The target, an aspartyl protease from Eubacteriales: MRITCRDGLLFISLEVSYQGGKKTVDNVVINTGASRTVISPDAVAEIGIKYGPGDRIVGAYGIGGQQYAFEKQVEGIRFGPFRVGACNVDFGLIDPEGNINGLLGLDLLMQAGVVIDLKNLLFYEGL

The starting design, a 90-residue minibinder: MKLTLGKGVIRVSSPEGRLDIYLYRDDDGNIVLEIDVYATKDATEPYPNRFTYSPDDDPDEVAESAARILRKFIKMFLQLDVEVDIELEN

Structure prediction before any mutation:
């Protein structure tokens, strides 16, 4: 999978599957400094992902300080050659201007077993 | 809705939850938008979110940014689309 490097950040796209819907989320930053993956609710609203009573409200840490997100179980996440089945993902405000729609954290990066090739800007499966 | 710097709390609720919203100056002169999220409209435990603007920032850009952030929180947690007007002079 090709990585786009701009503004000092590494960008990819991922696909979220929820309640029979699928949505490709562009402008997701690879963030090895974060334990949890966070996706902008605006990026996935059309497949029905939204806060509801009973959802956990969780702390999400970004460069600008602590903010709170809501957690949902999604049916799947795809990025590059990787597919993660049902998993919990956090949904919160990342970039109000809409230039960053997600932060791909260690929870999914480690589960998928990725290699980040910074020289070639490639993202592939480890052995 | 209209949110004026230093004019107390505004409360917004829906069946999903409640937000208590503050716009104030801190001790360093920064403008702070604080959005306290309550998981249900009857909840007593806030989850505070603070967005801080330097006193040197352009007031029109601050007002635009704060309004955008607040609209997104109201949509995200309460599923409401509201117009937000931020007034920084009082």
């Amino acid at each position: 999978m090709r990585i786009t490097c701009r503004d000092g950040l590494l960008f990819i796209s991922l696909e979220v599957s929820y309640q029979g819907g699928k949505k490709t989320v562009d402008n997701v930053v690879i963030n090895t400094g974060a334990s949890r993956t966070v996706i902008s609710p605006d990026a996935v609203a059309e497949i029905g992902i939204k806060y509801g009573p009973g959802d956990r409200i969780v702390g999400a840490y970004g460069i600008g300080g602590q903010q709170y997100a809501f957690e949902k179980q999604v049916e799947g996440i795809r990025f590059g050659p990787f597919r993660v089945g049902a998993c919990n993902v956090d949904f919160g405000l990342i970039d109000p201007e809409g230039n960053i729609n997600g932060l791909l954290g260690l929870d999914l990066l480690m589960q998928a077993g990725v290699v980040i090739d910074l020289k070639n800007l490639l993202f592939y499966e480890g052995l | 809705m209209k949110l004026t710097l230093g004019k107390g709390v505004i409360r917004v609720s829906s069946p999903e939850g409640r937000l208590d919203i503050y716009l104030y100056r801190d001790d360093d002169g920064n403008i702070v938008l604080e959005i306290d999220v309550y998981a249900t409209k009857d909840a007593t435990e806030p989850y505070p979110n603070r967005f801080t603007y330097s006193p040197d920032d352009d007031p029109d850009e601050v007002a635009e940014s704060a309004a955008r952030i607040l609209r997104k929180f109201i949509k995200m947690f309460l599923q409401l689309d509201v117009e937000v007007d931020i007034e920084l002079e009082n």

The site combined target strand residues I57, Y68 and F70 with loops around target Y51, Q67 and L93 to E97, and a helix carrying target P41 and D42. The binder's fifth strand, through residues 47 to 51, lay against target Q67 and Y68. Its helix ran from target E97, across target P96 and L93, to target F70 and Y51.

Every structure and effect here comes from a model's assessment of a predicted complex, not from measurement. Each variant was compared with its parent, the best design at that point. Substitutions are always in the binder, and target residues are labelled as such.

## Variant 1: K72N, F73Y

Against the starting design, the K72N and F73Y variant lost heavily on predicted affinity. K72 had formed a salt bridge with target D42 and lain against target L93 and P96, while F73 also touched that leucine. The model could not place the variant reliably, so its contacts offered no explanation.

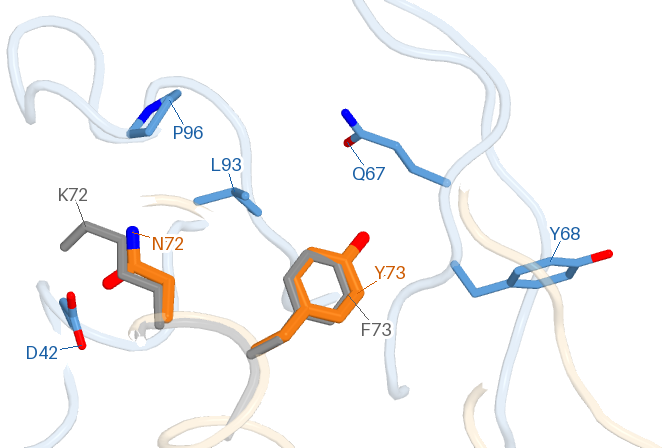
K72N and F73Y near target D42, L93 and P96, with old side chains gray, new ones orange and target residues blue. Each close-up shows one of several predicted models, with close polar atoms joined by dashes; a bond that most other predictions lack is treated as absent in the text.

## Variant 2: N49L, F51S, I69F

Modelled binding with N49L, F51S and I69F worsened sharply. N49 had hydrogen-bonded to the backbone of target Y68, F51 had rested on target Q67, and I69 had met target L93 and P96. No dependable complex emerged. A leucine side chain cannot make asparagine's hydrogen bond, which may have contributed.

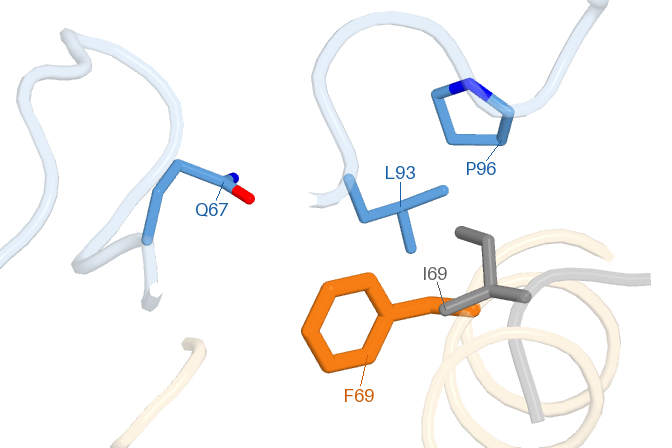
I69F beside target Q67, L93 and P96.

## Variant 3: Y47I, F51N

For Y47I with F51N, the model expected binding to fall steeply. The strand gave up the aromatic rings that had covered target I57 and Y68 from position 47, and target Q67 from position 51. Smaller side chains plausibly covered less of this surface, though the variant's placement was too uncertain to tell.

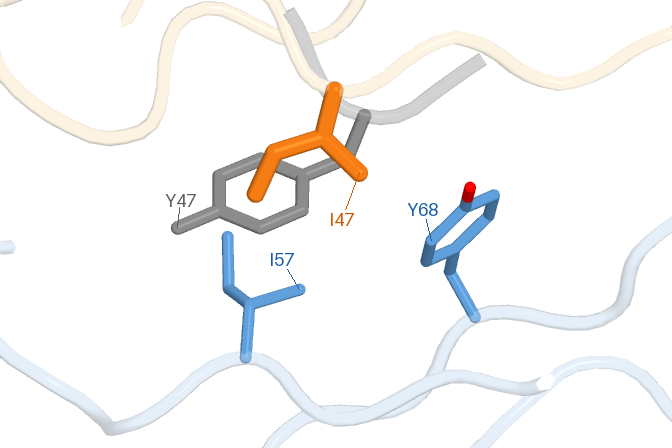
Y47I beside target I57 and Y68.

## Variant 4: N49S, F77G

The N49S and F77G variant fell far behind the parent in computed affinity. F77 had nestled among target Y51, I57 and F70, and glycine has no side chain to fill that hydrophobic space. Serine might also fall short of the backbone of target Y68. Without a trustworthy structure, both explanations remained inferences.

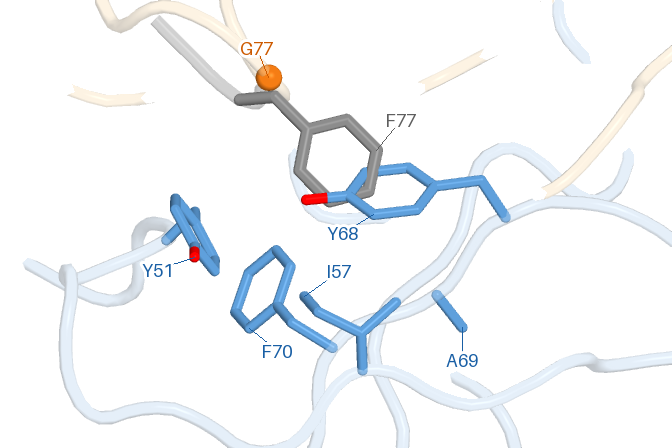
F77G among target Y51, I57, Y68 and F70.

## Variant 5: I69F, F73S

Predicted binding with I69F and F73S worsened. F69 kept isoleucine's contacts with target L93 and P96, but S73 only grazed the leucine that F73 had covered. M76 gained a contact with target L93, apparently too little to compensate. Position 73 may need a sizeable nonpolar group, although the added bulk at 69 could share the blame.

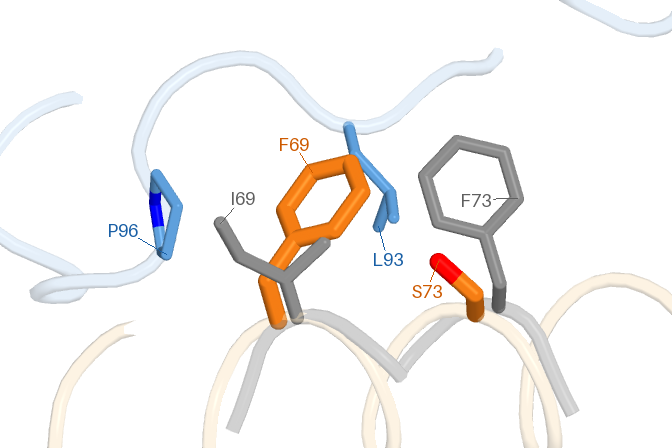
I69F and F73S beside target L93 and P96.

## Variant 6: F51S, R68N, I69M

With F51S, R68N and I69M, binding was expected to fall. S51 traded ring packing for a hydrogen bond to target Q67, and M69 stayed against target L93 and P96. Neutral N68 still touched target P96 but lost the salt bridge to target E97. Elsewhere, Q79 slipped off target K50. The new hydrogen bond seemingly did not repay these losses.

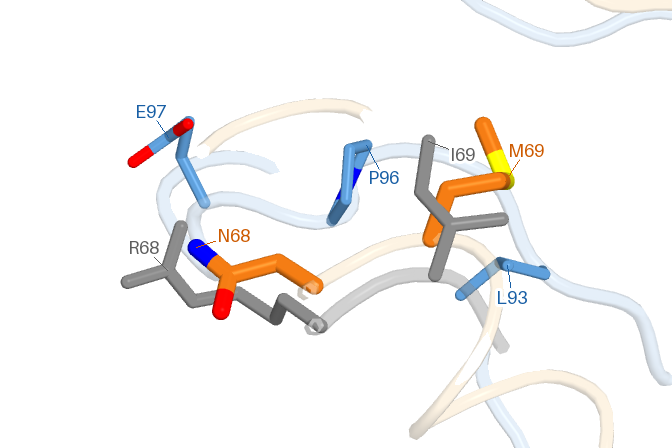
I69M and R68N near target L93, P96 and E97.

## Variant 7: N49R, F51L, I69V

Against the parent, the N49R, F51L and I69V variant lost by a wide margin on predicted affinity. A long, charged arginine replaced the compact amide bonded to the backbone of target Y68, while the side chains facing target Q67 and L93 shrank. The model found no convincing arrangement, leaving the cause unresolved.

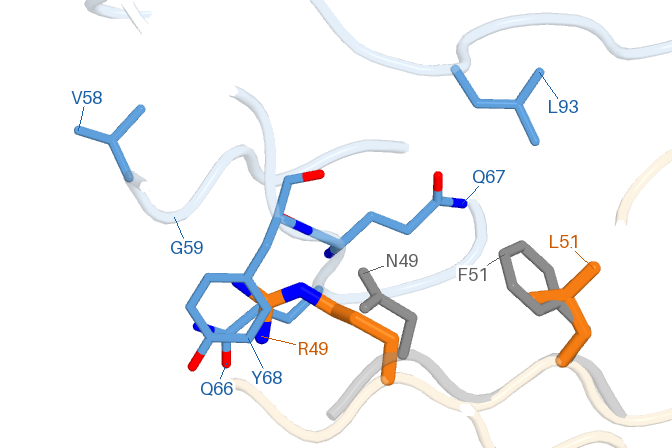
N49R and F51L near target Q66, Q67 and Y68, with the variant laid onto the parent's pose.

## Variant 8: Y47A, P48A

Computed binding with Y47A and P48A weakened greatly. Both original residues had pressed against target Y68, and Y47 also reached target I57. Alanines offer less surface, and removing proline loosens the backbone. Either could have mattered, but the complex was not modelled reliably.

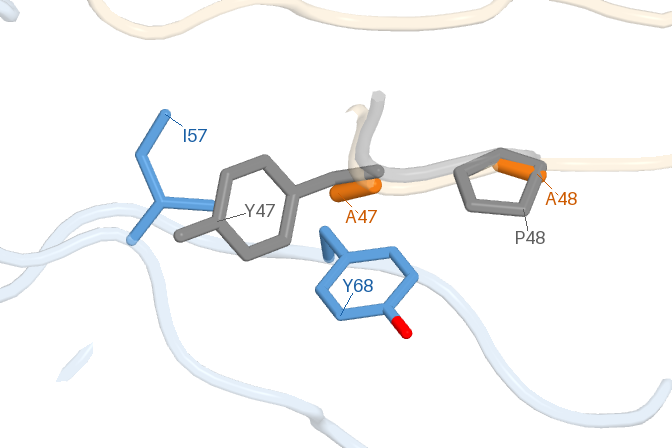
Y47A and P48A near target I57 and Y68, with the variant laid onto the parent's pose.

## Variant 9: I69N, K72S

For I69N and K72S, the model expected weaker binding. Polar N69 scarcely reached target L93 and P96. S72 still touched the leucine but lost target P96 and the salt bridge to target D42. K75 took over that bridge, so reduced hydrophobic cover seemed the likelier cost. The starting design remained the parent.

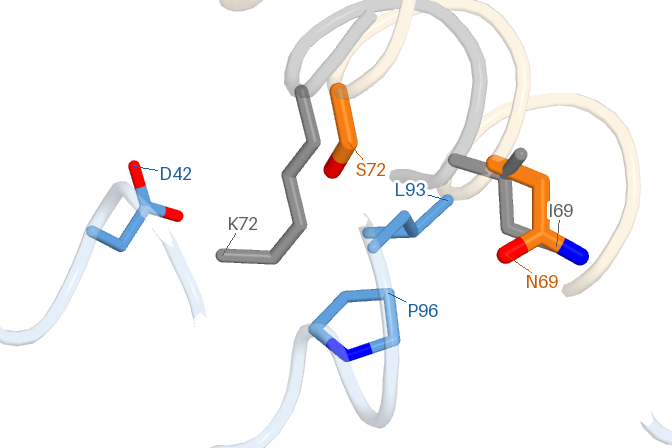
K72S and I69N near target D42, L93 and P96.

## Variant 10: V9K, F77W

The V9K and F77W variant beat the parent on predicted affinity. W77 kept phenylalanine's contacts with target Y51, I57 and F70, and its larger ring system also reached target Y68 and A69. Along the strand, R50 gained a hydrogen bond between its backbone and that of target Q66, while in a loop E16 left target Y51. Position 9 made no lasting contact before or after, so tryptophan was the probable contributor, though it was not tried alone. Both substitutions were carried forward.

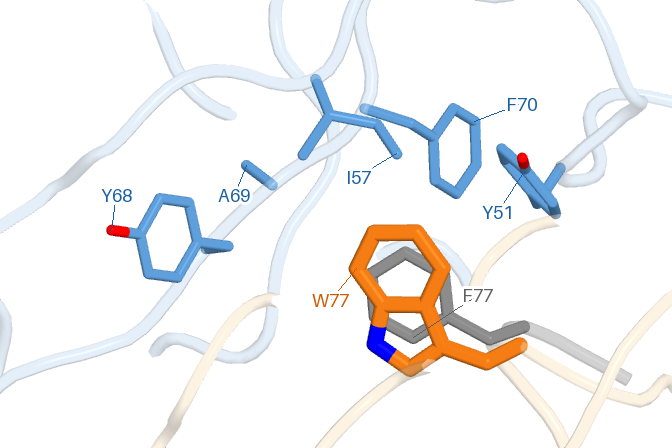
F77W among target Y51, I57, Y68, A69 and F70.

## Variant 11: E16Q, S65Y, Q79H

Modelled binding with E16Q, S65Y and Q79H improved. S65 had made no consistent contact, whereas Y65 reached target P96 and E97, extending the helix's footprint. Aromatic rings often sit well against proline, which may have helped. Q16 settled more firmly on target P53, and H79 preserved glutamine's contact with target K50 and hydrogen bond to the backbone of target Y51. All three entered the new parent.

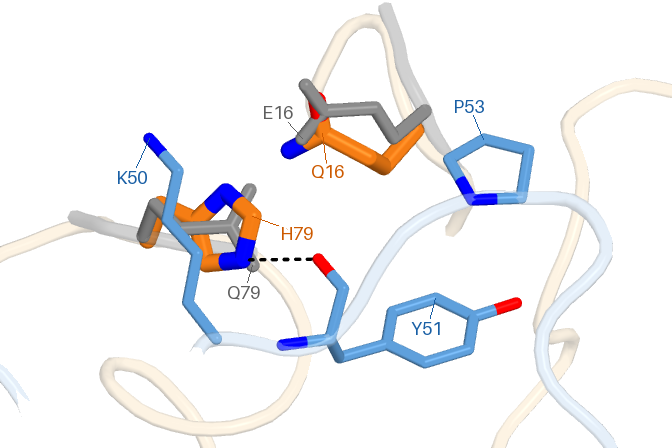
Q79H and E16Q near target K50, Y51 and P53.

## Variant 12: I69A, F73M

For I69A with F73M, the model expected binding to rise. A69 let go of target L93 but kept target P96, while flexible M73 maintained nonpolar contact with the leucine. F51 now reached target L93 too, the R50 backbone hydrogen-bonded to target Q67, and K72 bonded to the backbone of target P96. Although W77 lost target A69, slimmer helix side chains may have let their neighbours fit more closely. This variant became the parent.

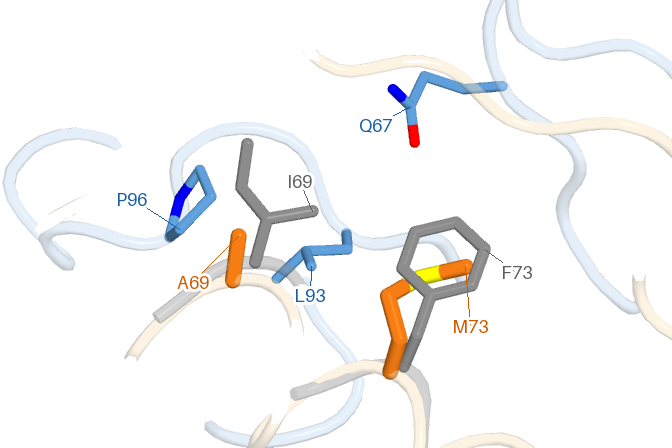
I69A and F73M near target Q67, L93 and P96.

## Variant 13: N49L, F51I, M76Q

The N49L, F51I and M76Q variant trailed far behind the parent in predicted affinity. L49 lost the hydrogen bond to the backbone of target Y68, I51 no longer engaged the target, and R50 lost its bonds to target Q66 and Q67. Q76 left target F70 but bonded to the backbone of target L93. The pattern pointed mainly to a loosened strand.

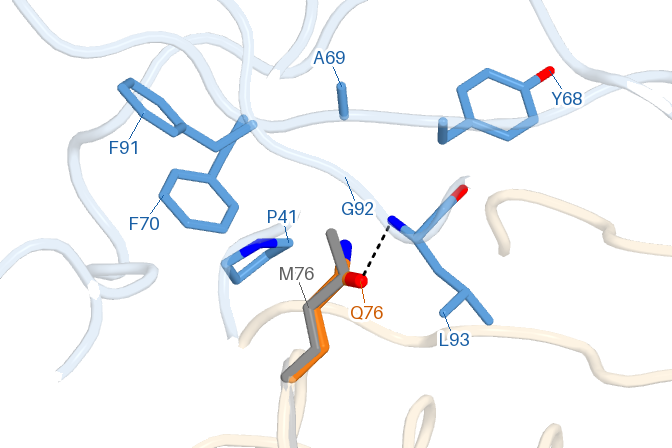
M76Q near target P41, F70, G92 and L93.

## Variant 14: Q16W, F51W, K72W

Predicted binding with Q16W, F51W and K72W worsened greatly. W16 rested on target P53, but W51 and W72 both lost target P96. W72 touched target D42 without being able to pair with its charge, a role that passed to K75. The R68 salt bridge to target E97 and the R50 bond to target Q67 also disappeared, suggesting that the added bulk disturbed the surrounding fit.

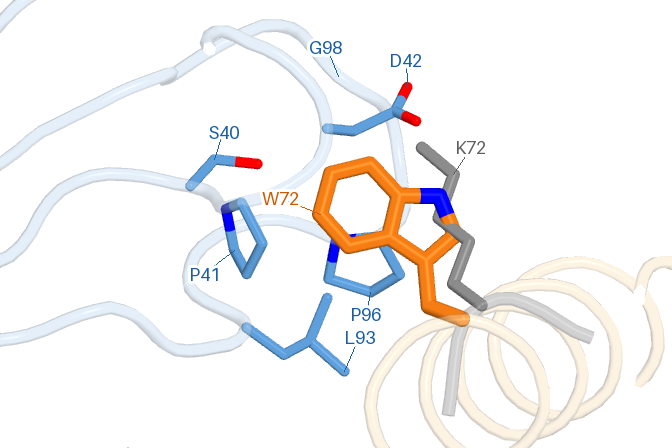
K72W near target D42, L93 and P96.

## Variant 15: E64R, K75R, M76Q

With E64R, K75R and M76Q, binding was expected to hold about level. R64 stayed out of the interface, while R75 formed a salt bridge with target D42. Q76 retained methionine's contacts with target P41, F70 and G92 and hydrogen-bonded to the backbone of target L93. The cost of stripping water from polar groups may have offset these gains. The parent was kept.

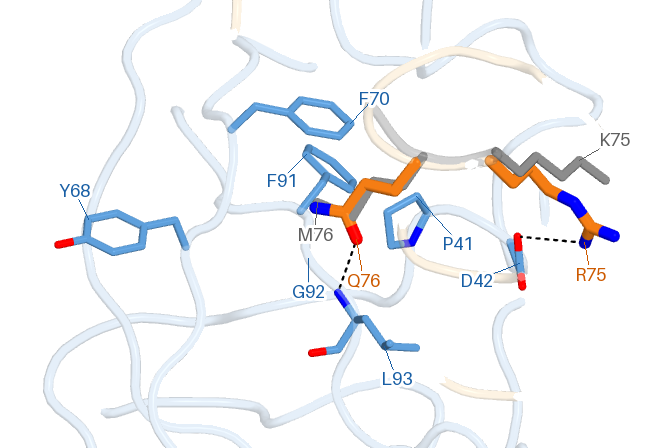
M76Q and K75R near target P41, D42, F70 and L93.

## Variant 16: A39K, R68Q, K72S

The A39K, R68Q and K72S variant roughly tied with the parent on computed affinity. Q68 and S72 gave up the salt bridges to target E97 and D42, though K75 picked up the latter. K39 exchanged its contacts with target Y51 for packing against target I57 and a hydrogen bond to the backbone of target D55. Gains and losses apparently balanced, and the substitutions were not retained.

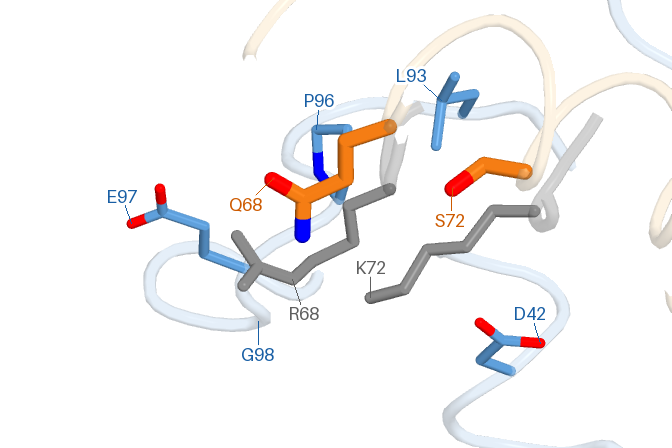
K72S and R68Q near target D42, L93, P96 and E97.

## Variant 17: P48L, M76E

Modelled binding with P48L and M76E dropped sharply. L48 only brushed target Q66 and Y68, where proline had sat snugly on the tyrosine. E76 stayed against target P41 and F70 but lost target G92. Since neutral glutamine had been tolerated here in one combination, charge on this nonpolar patch was a plausible cost, as was the loss of proline's shape.

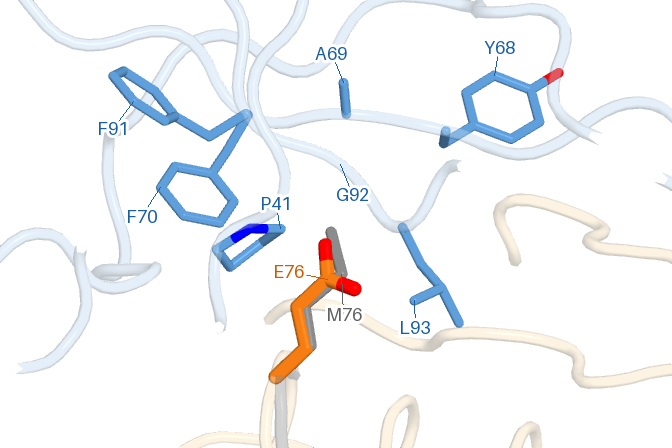
M76E near target P41, F70 and G92.

## Variant 18: A39W, Y47N

For A39W and Y47N, the model expected a large fall in binding. W39 spread across target Y51, I57 and Y68 but lacked the hydrogen bond that alanine's backbone had made to target Y51. N47 kept target Y68 and lost target I57. A ring supplied from the loop apparently could not make up for these losses.

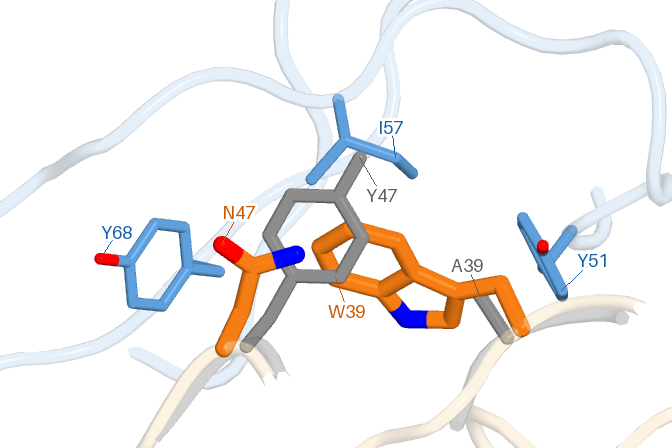
A39W and Y47N near target Y51, I57 and Y68.

## Variant 19: Y47V, Y65L, K72F

Against the parent, the Y47V, Y65L and K72F variant lost heavily on predicted affinity. The binder sat differently on the target: residue 47 moved to target P53, residue 65 from target E97 to Q66, and residue 72 from around target D42 to target I57, Y68 and A69. With the interface rearranged, no single contact explained the loss.

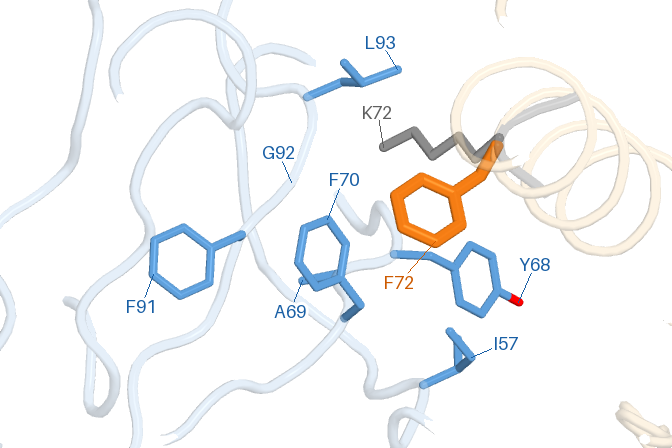
K72F near target I57, Y68 and A69, with the parent binder laid onto the new pose.

## The final design and its site

Variant 12 was the best overall, with far stronger predicted binding than the starting design. It carried V9K, E16Q, S65Y, I69A, F73M, F77W and Q79H.

Its sequence: MKLTLGKGKIRVSSPQGRLDIYLYRDDDGNIVLEIDVYATKDATEPYPNRFTYSPDDDPDEVAEYAARALRKMIKMWLHLDVEVDIELEN

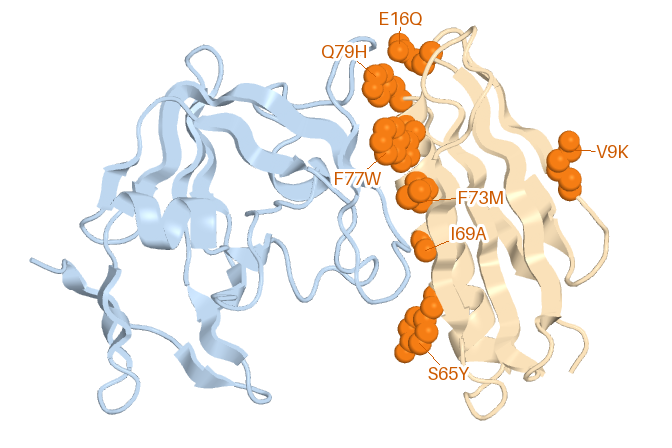
The final complex, with the target pale blue, the binder pale orange and side chains that differ from the start as orange spheres.

Because substitutions always came in groups, the preferences of single positions are inferred. On the binder's strand, the predictions favored aromatic Y47 and rigid P48 against target Y68, a compact hydrogen-bonding amide at 49, and phenylalanine at 51, with the backbone of residue 50 bonded to target Q66 and Q67. Every variant that changed 47, 48, 49 or 51 fared worse.

On the helix, they favored a large aromatic at 77 against target Y51, I57 and Y68, tyrosine at 65 near target E97, and small A69 paired with nonpolar M73 over target P96 and L93. Position 76 suited an uncharged side chain against target P41 and F70, and loop position 79 one that could hydrogen-bond to the backbone of target Y51. Positive residues complemented target D42 and E97, although the salt bridges from 68 and 72 appeared replaceable when other contacts compensated.

The predictions argued against stripping the strand of its rings or hydrogen bonds, cutting 73 or 77 down to a tiny side chain, placing a negative charge at 76, and putting a bulky aromatic at 72.